# Side chains at the interface of a minibinder and 4-oxalocrotonate tautomerase

The target was 4-oxalocrotonate tautomerase from Alphaproteobacteria.

Target sequence: MPGWRASPPSRATCRSTTSTLKGETAMPMINVQMFEGRTTEQRRKLAKELTEGTCRALGCTPDAVQIIITDIKKENWAEAGKLFSD

Starting minibinder: PNLPPAEYYKYMLAALRPGMRVRLEGETYEVLRIERSKADELQIVWVYLKKVGSDDAIIKYFILDEDGDYVGQAPIDATEARRLNQ

Folding the sequences together gives this model.
């Protein structure tokens, strides 16, 4: 089943991979960095929503989307010289 | 001095509007649009950005809990978000 919006056909005719872009992007990689504390079920639903939303935005198929979720302790994440645990 | 990082994102995301410019990794981007969706109890804020002076575009995802508190983000490789040229 195609994850792209303009998909009467579901096969390799999905144009979301490269055909409507200015060329080269075929395989989105989403690197999620988030605080610890989510369950596997919450991660599953997050991955599903990110995949579906990315397909809507980029016109790719779900099998082109890779997601990595990294749990990060607040004391291991800093911005502007301050830890999120501060 | 500086706001705690989580508080910064809370205020920044509440104030963000299409047409604003933001600095990311030494580049200036214009906000094209902002969309929101949910993955169970998590809120996902989809920020569509166009690099000023080019056709390059990206999506930056922010993940919030049910109370709107910052939980994480998903930076996208610019090559994978290139199609957001609206």
């Amino acid at each position: 089943m195609p994850g792209w919006r303009a998909s009467p056909p579901s096969r390799a005719t999905c144009r979301s991979t490269t055909s409507t872009l200015k060329g080269e992007t075929a395989m989105p990689m989403i690197n999620v960095q988030m605080f610890e504390g989510r369950t596997t079920e919450q991660r599953r639903k997050l991955a599903k929503e990110l995949t579906e939303g990315t397909c809507r935005a980029l016109g790719c198929t779900p099998d082109a989307v890779q997601i990595i979720i990294t749990d990060i302790k607040k004391e291991n994440w800093a911005e502007a010289g301050k830890l999120f645990s501060d | 001095p500086n706001l705690p990082p989580a508080e910064y994102y809370k205020y920044m995301l509440a104030a963000l509007r299409p047409g604003m410019r933001v600095r990311l990794e030494g580049e200036t981007y214009e906000v094209l649009r902002i969309e929101r969706s949910k993955a169970d109890e998590l809120q996902i804020v989809w920020v569509y950005l166009k690099k000023v002076g080019s056709d390059d575009a990206i999506i930056k995802y922010f993940i919030l809990d049910e109370d709107g508190d910052y939980v994480g983000q998903a930076p996208i490789d610019a090559t994978e978000a290139r199609r957001l040229n609206q």

All structures and effects on binding were computed rather than measured, and may be mistaken.

## Binder strand 3 and its surroundings

Trial 1 introduced L42Y and N85M into the starting design, the first parent, and the predicted effect was negative. On binder strand 3, Leu42 had rested against the target's Arg38 and Leu46. Tyrosine also reached Met34 and Gln42, but contacts with target Leu50 and Trp77 disappeared elsewhere, so the extra reach may have disturbed the fit. Position 85 made no lasting contact in either form.

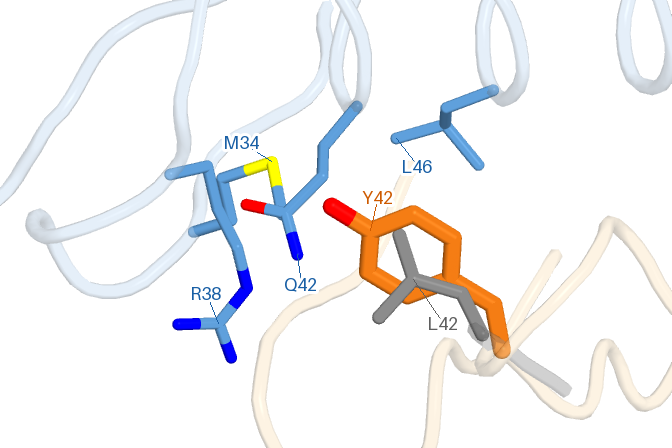
L42Y, with the old side chain gray, the new one orange and target Met34, Arg38, Gln42 and Leu46 blue. These views use one predicted model apiece and draw its polar contacts as dashes; some don't hold up in repeat predictions, and the text doesn't count them.

With Y9S and W46F, trial 2 underperformed in silico. Tyr9, on the binder's first helix, had hydrogen-bonded to target Glu79 and lain against Phe84; serine did neither. Phe46 kept tryptophan's contact with target Gly53 but lost Leu50, and the binder shifted. Both substitutions removed aromatic surface, and either could have been responsible.

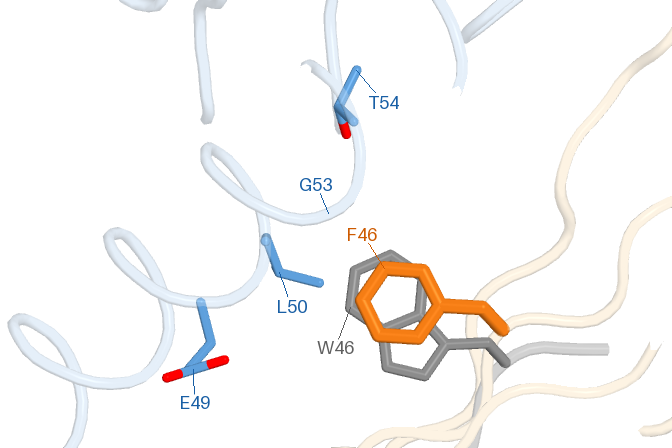
W46F beside target Glu49, Leu50, Gly53 and Thr54.

Trial 3, D40P with L42P, was expected to be a much weaker binder. The salt bridge from binder Asp40 to target Lys45 vanished, and Pro42 met target Gln42 in place of Arg38 and Leu46. Proline restricts the backbone and lacks an amide hydrogen, so the pair may have distorted the entry into strand 3.

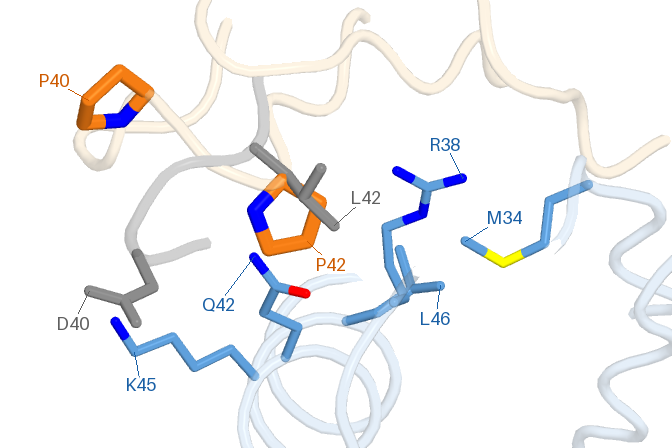
L42P and D40P with target Arg38, Gln42, Lys45 and Leu46.

## Polar contacts and binder loops

Trial 4 combined Q73R and R83K, and the predicted effect was neutral. On binder strand 5, Arg73 preserved the backbone hydrogen bond to target Gln33 and the contact with Trp77, while adding a salt bridge to Glu79. Binder Lys83, however, gave up arginine's hydrogen bond and packing with target Leu58. Gain and loss may have cancelled, or both may have mattered little.

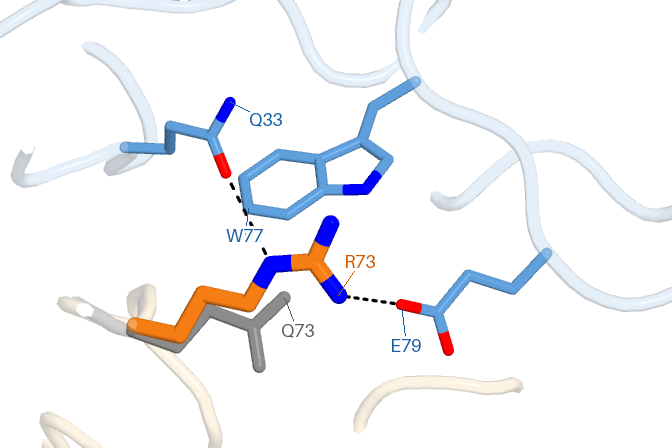
Q73R near target Gln33, Trp77 and Glu79.

For S37A and E41F in trial 5, the predicted effect was negative. Binder Ser37 and Glu41 had hydrogen-bonded to target Glu49 and Gln42, respectively. Alanine only grazed Glu49, while phenylalanine lay against target Gln42 and Lys45 in a shifted complex. The new packing apparently did not repay the lost hydrogen bonds and neighbouring contacts.

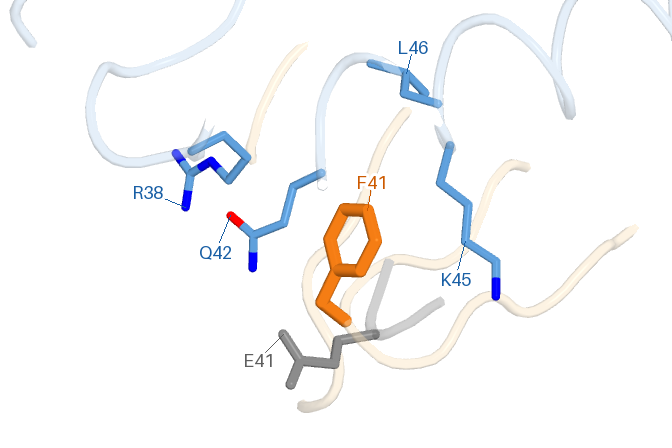
E41F among target Arg38, Gln42, Lys45 and Leu46.

Trial 6 carried A39K and L84M and underperformed in silico. The small Ala39 of binder strand 2 had fitted against target Leu46 and Glu49. Lysine retained only Glu49, with no salt bridge despite the opposite charges, and binder Ser37 lost its hydrogen bond, suggesting crowding. Met84 also lost leucine's contacts with target Ala57 and Leu58.

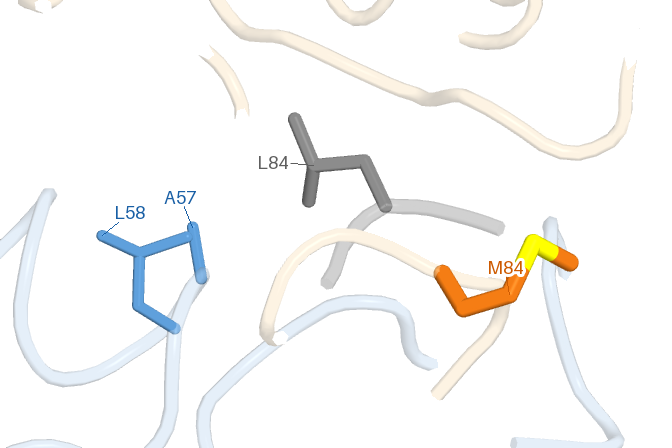
L84M beside target Ala57 and Leu58.

In trial 7, P5E, E80L and R83K left predicted binding about level with the parent. Binder Glu5 still touched target Phe84 but brought a negative charge near Glu79. Binder Leu80 kept target Pro28 and added Leu58, which Lys83 touched without arginine's hydrogen bond. Added nonpolar contact may have offset the polar costs.

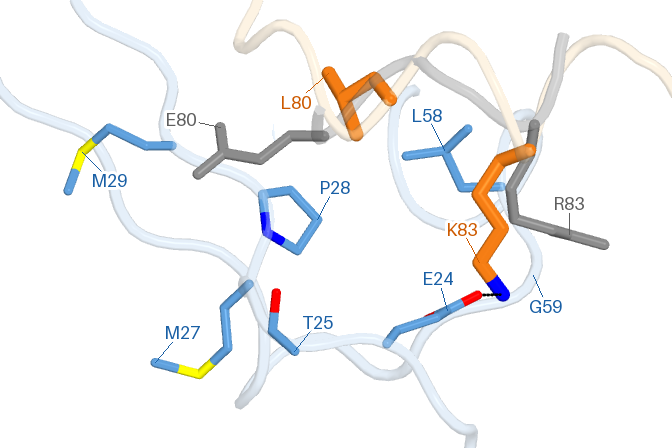
E80L and R83K with target Pro28, Leu58 and their neighbours.

## Binder strand 5 and the patch around target Leu46

Trial 8 paired A39Q with Q73V, and the predicted effect was strongly negative. The binder could not be placed reliably, so its new contacts were unknown. Glutamine may have crowded alanine's site against target Leu46 and Glu49, or valine may have been a poor replacement for Gln73 beside target Gln33 and Trp77.

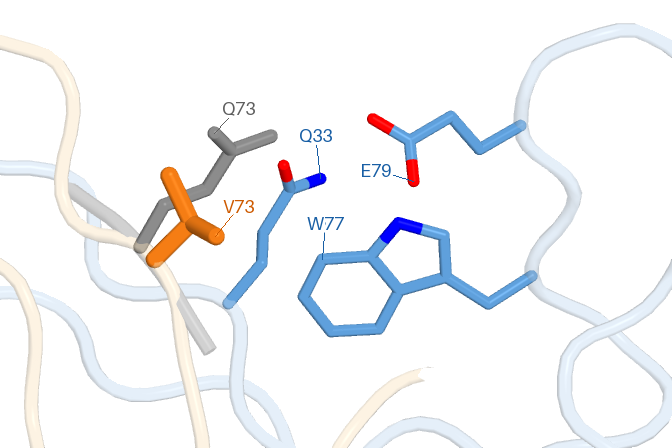
Q73V with target Gln33, Trp77 and Glu79.

P5A, I63K and V71A made up trial 9, which underperformed badly in silico. In the parent, Pro5, Ile63 and Val71 had covered the target's Phe84, Leu46 and Met34, respectively. No dependable complex emerged for the variant. Burying a charged lysine against leucine was a plausible cost, though both alanines also removed nonpolar surface.

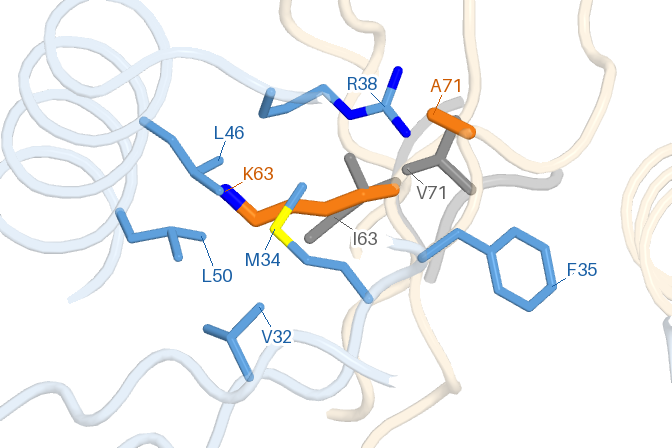
V71A and I63K laid onto the parent's pose, near target Met34, Phe35, Leu46 and Leu50.

Trial 10 brought in L42W, W46K and E80K, and it outperformed the parent in silico. Trp42 kept leucine's contacts with target Arg38 and Leu46, and also lay against Gln42 and hydrogen-bonded to its backbone. Binder Lys46 lost target Leu50 but bonded to the backbone of Gly53, close to the like-charged Arg56. Lys80 let go of target Pro28. As the binder shifted, its Tyr61 gained hydrogen bonds to the target backbone at Leu50 and Thr54. The new bonds may have helped, but no substitution could be credited alone. This variant became the parent.

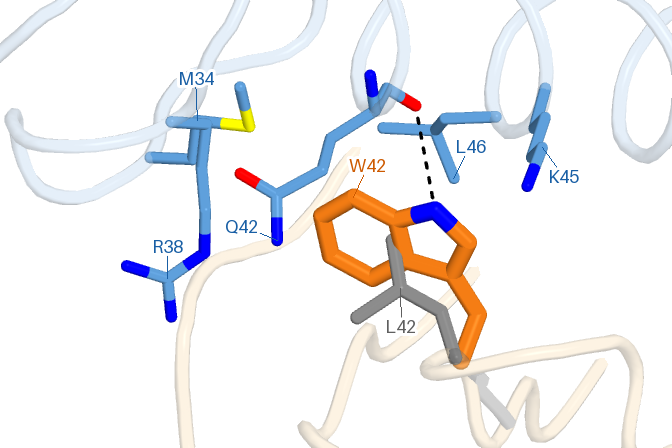
L42W, with the old binder laid onto the new pose, beside target Arg38, Gln42 and Leu46.

With W42L and P75M, trial 11 was expected to be a stronger binder than that parent. The restored Leu42 held target Arg38 and Leu46 but gave up Gln42. Met75, like the proline before it, only skimmed target Met29 and Asn31. The binder moved, bringing its Ala39 against target Lys45 and its Ile76 against target Leu58. Contacts at the substituted sites did not explain the gain, although removing proline may have relaxed strand 5. Both substitutions were carried forward.

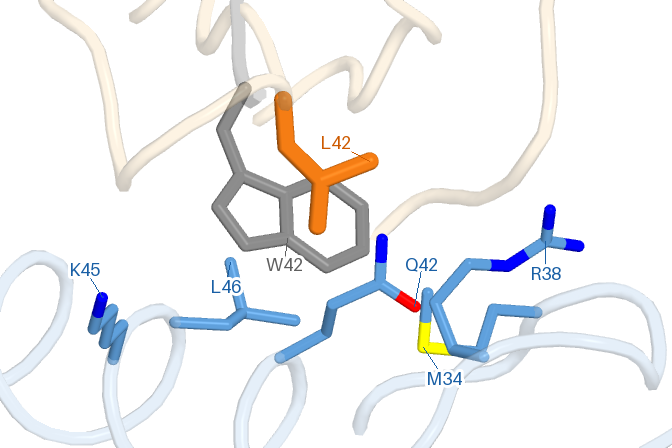
W42L among target Met34, Arg38, Gln42 and Leu46.

Trial 12 combined E41H, I59V and V71D, with a strongly negative predicted effect. Binder His41 lost the hydrogen bond to target Gln42, and position 59 remained marginal to target Ala57. Asp71 kept the backbone bond to target Phe35 and replaced valine's packing against Arg38 with a salt bridge. Stripping water from a carboxylate at the paired strands may have cost more than that bridge returned.

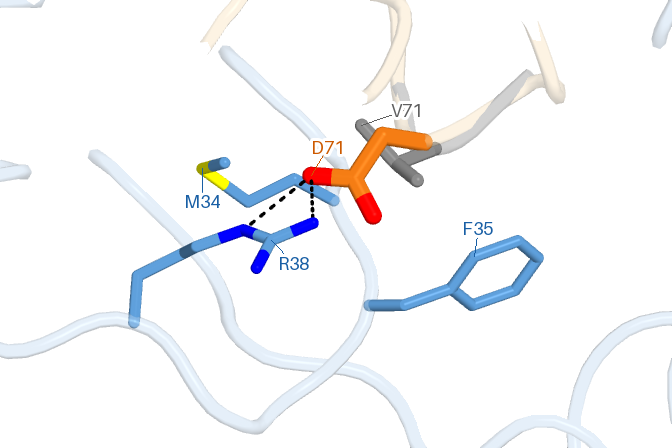
V71D, with the old binder laid onto the new pose, near target Met34, Phe35 and Arg38.

The E41L and G72H variant of trial 13 was expected to be a far weaker binder. Its placement was too uncertain to read contacts from. Binder Gly72 had sat just within reach of target Gln33 and Met34, where a histidine ring might have obstructed strand pairing. Leucine also could not supply Glu41's side-chain hydrogen bond to target Gln42.

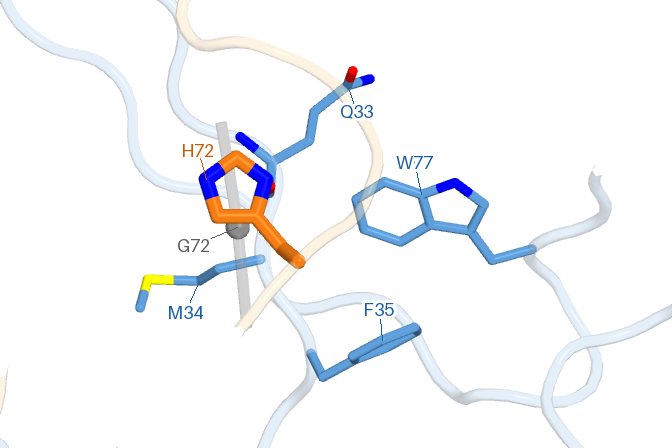
G72H with target Gln33, Met34, Phe35 and Trp77.

## Along the target's helical face

Trial 14 introduced K46W and Y61I, and the predicted effect was positive. Trp46 gave up lysine's hydrogen bond but covered target Leu50 and Gly53, and removed the positive charge near Arg56. Having no side chain, a helical glycine leaves room for a broad ring. On binder strand 4, Ile61 kept target Leu50 while losing tyrosine's hydrogen bond to Thr54. Nonpolar fit and relief of repulsion seemed to outweigh the lost bonds, and the pair passed into the parent.

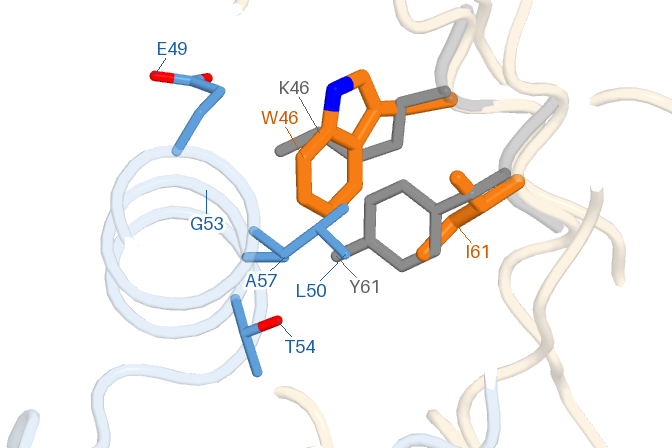
K46W and Y61I against target Leu50, Gly53, Thr54 and Ala57.

Trial 15, W46S with I76Q, underperformed in silico. Serine lost tryptophan's hold on target Leu50 and Gly53. Binder Ile76 had nestled against target Ile30 and Thr54, whereas glutamine met Leu58 instead. Both polar replacements probably left nonpolar surface poorly covered, and a new salt bridge from binder Glu35 to target Arg56 did not compensate.

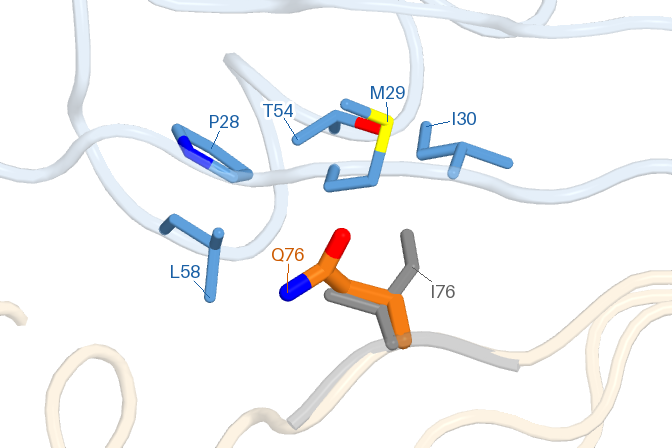
I76Q near target Ile30, Thr54 and Leu58.

In trial 16, K38H, A39Y and D40E had a negative predicted effect. Binder Tyr39 left alanine's site at target Leu46 and Glu49 for Lys45, and the complex shifted. Glu40 preserved the salt bridge to target Lys45, while His38 lost only a faint contact with target Glu49. Bulk at position 39 was the likeliest cause, though it was not tested alone.

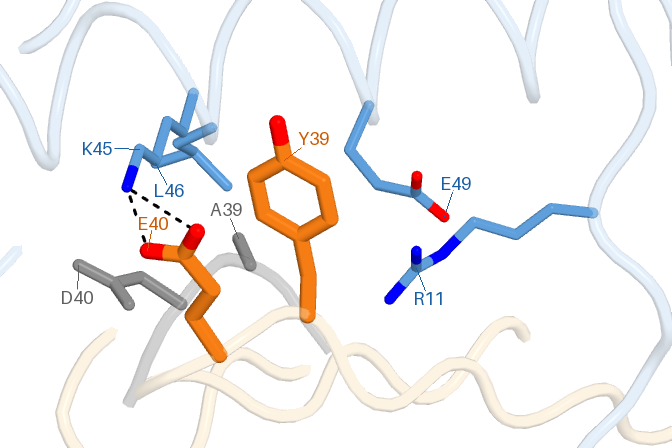
A39Y and D40E with target Lys45, Leu46 and Glu49.

## The whole interface

The best design was that of trial 14, which differed from the start by Y61I, P75M and E80K and was expected to be a much stronger binder.

Final sequence: PNLPPAEYYKYMLAALRPGMRVRLEGETYEVLRIERSKADELQIVWVYLKKVGSDDAIIKIFILDEDGDYVGQAMIDATKARRLNQ

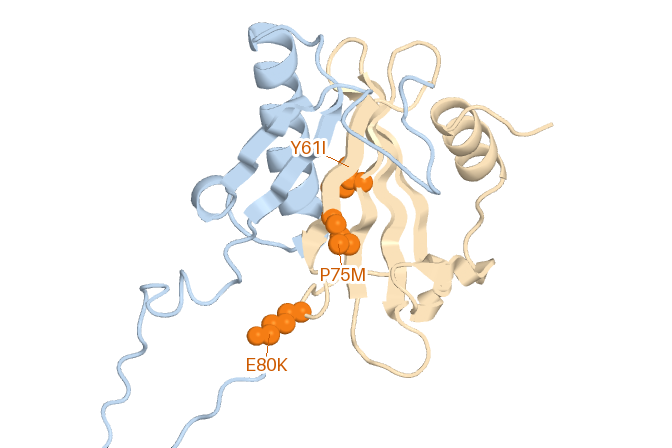
The final complex, with the target pale blue, the binder pale orange and side chains that differ from the start as orange spheres.

The predictions favored a nonpolar cover over the target's Leu46, Leu50 and Gly53, supplied by binder Leu42, Ile44, Trp46, Ile61 and Ile63, with a small Ala39 alongside. At its edge, they favored a hydroxyl at binder position 37 for target Glu49 and an acid at 40 for target Lys45. Binder Val71 and Gln73 paired through their backbones with target Phe35 and Gln33, with glycine between them, and nonpolar Ile76 covered target Ile30. The binder's aromatic Tyr9 engaged target Glu79, and its Tyr70 met target Phe35, Trp77 and Phe84.

Since substitutions always came in groups, the cautions were inferences. The predictions disfavored variants with bulk at binder position 39 or 72, prolines at 40 and 42, charge at 63 or 71, or serine in place of the rings at 9 and 46. An added salt bridge was no assurance of a better design when other contacts were lost with it.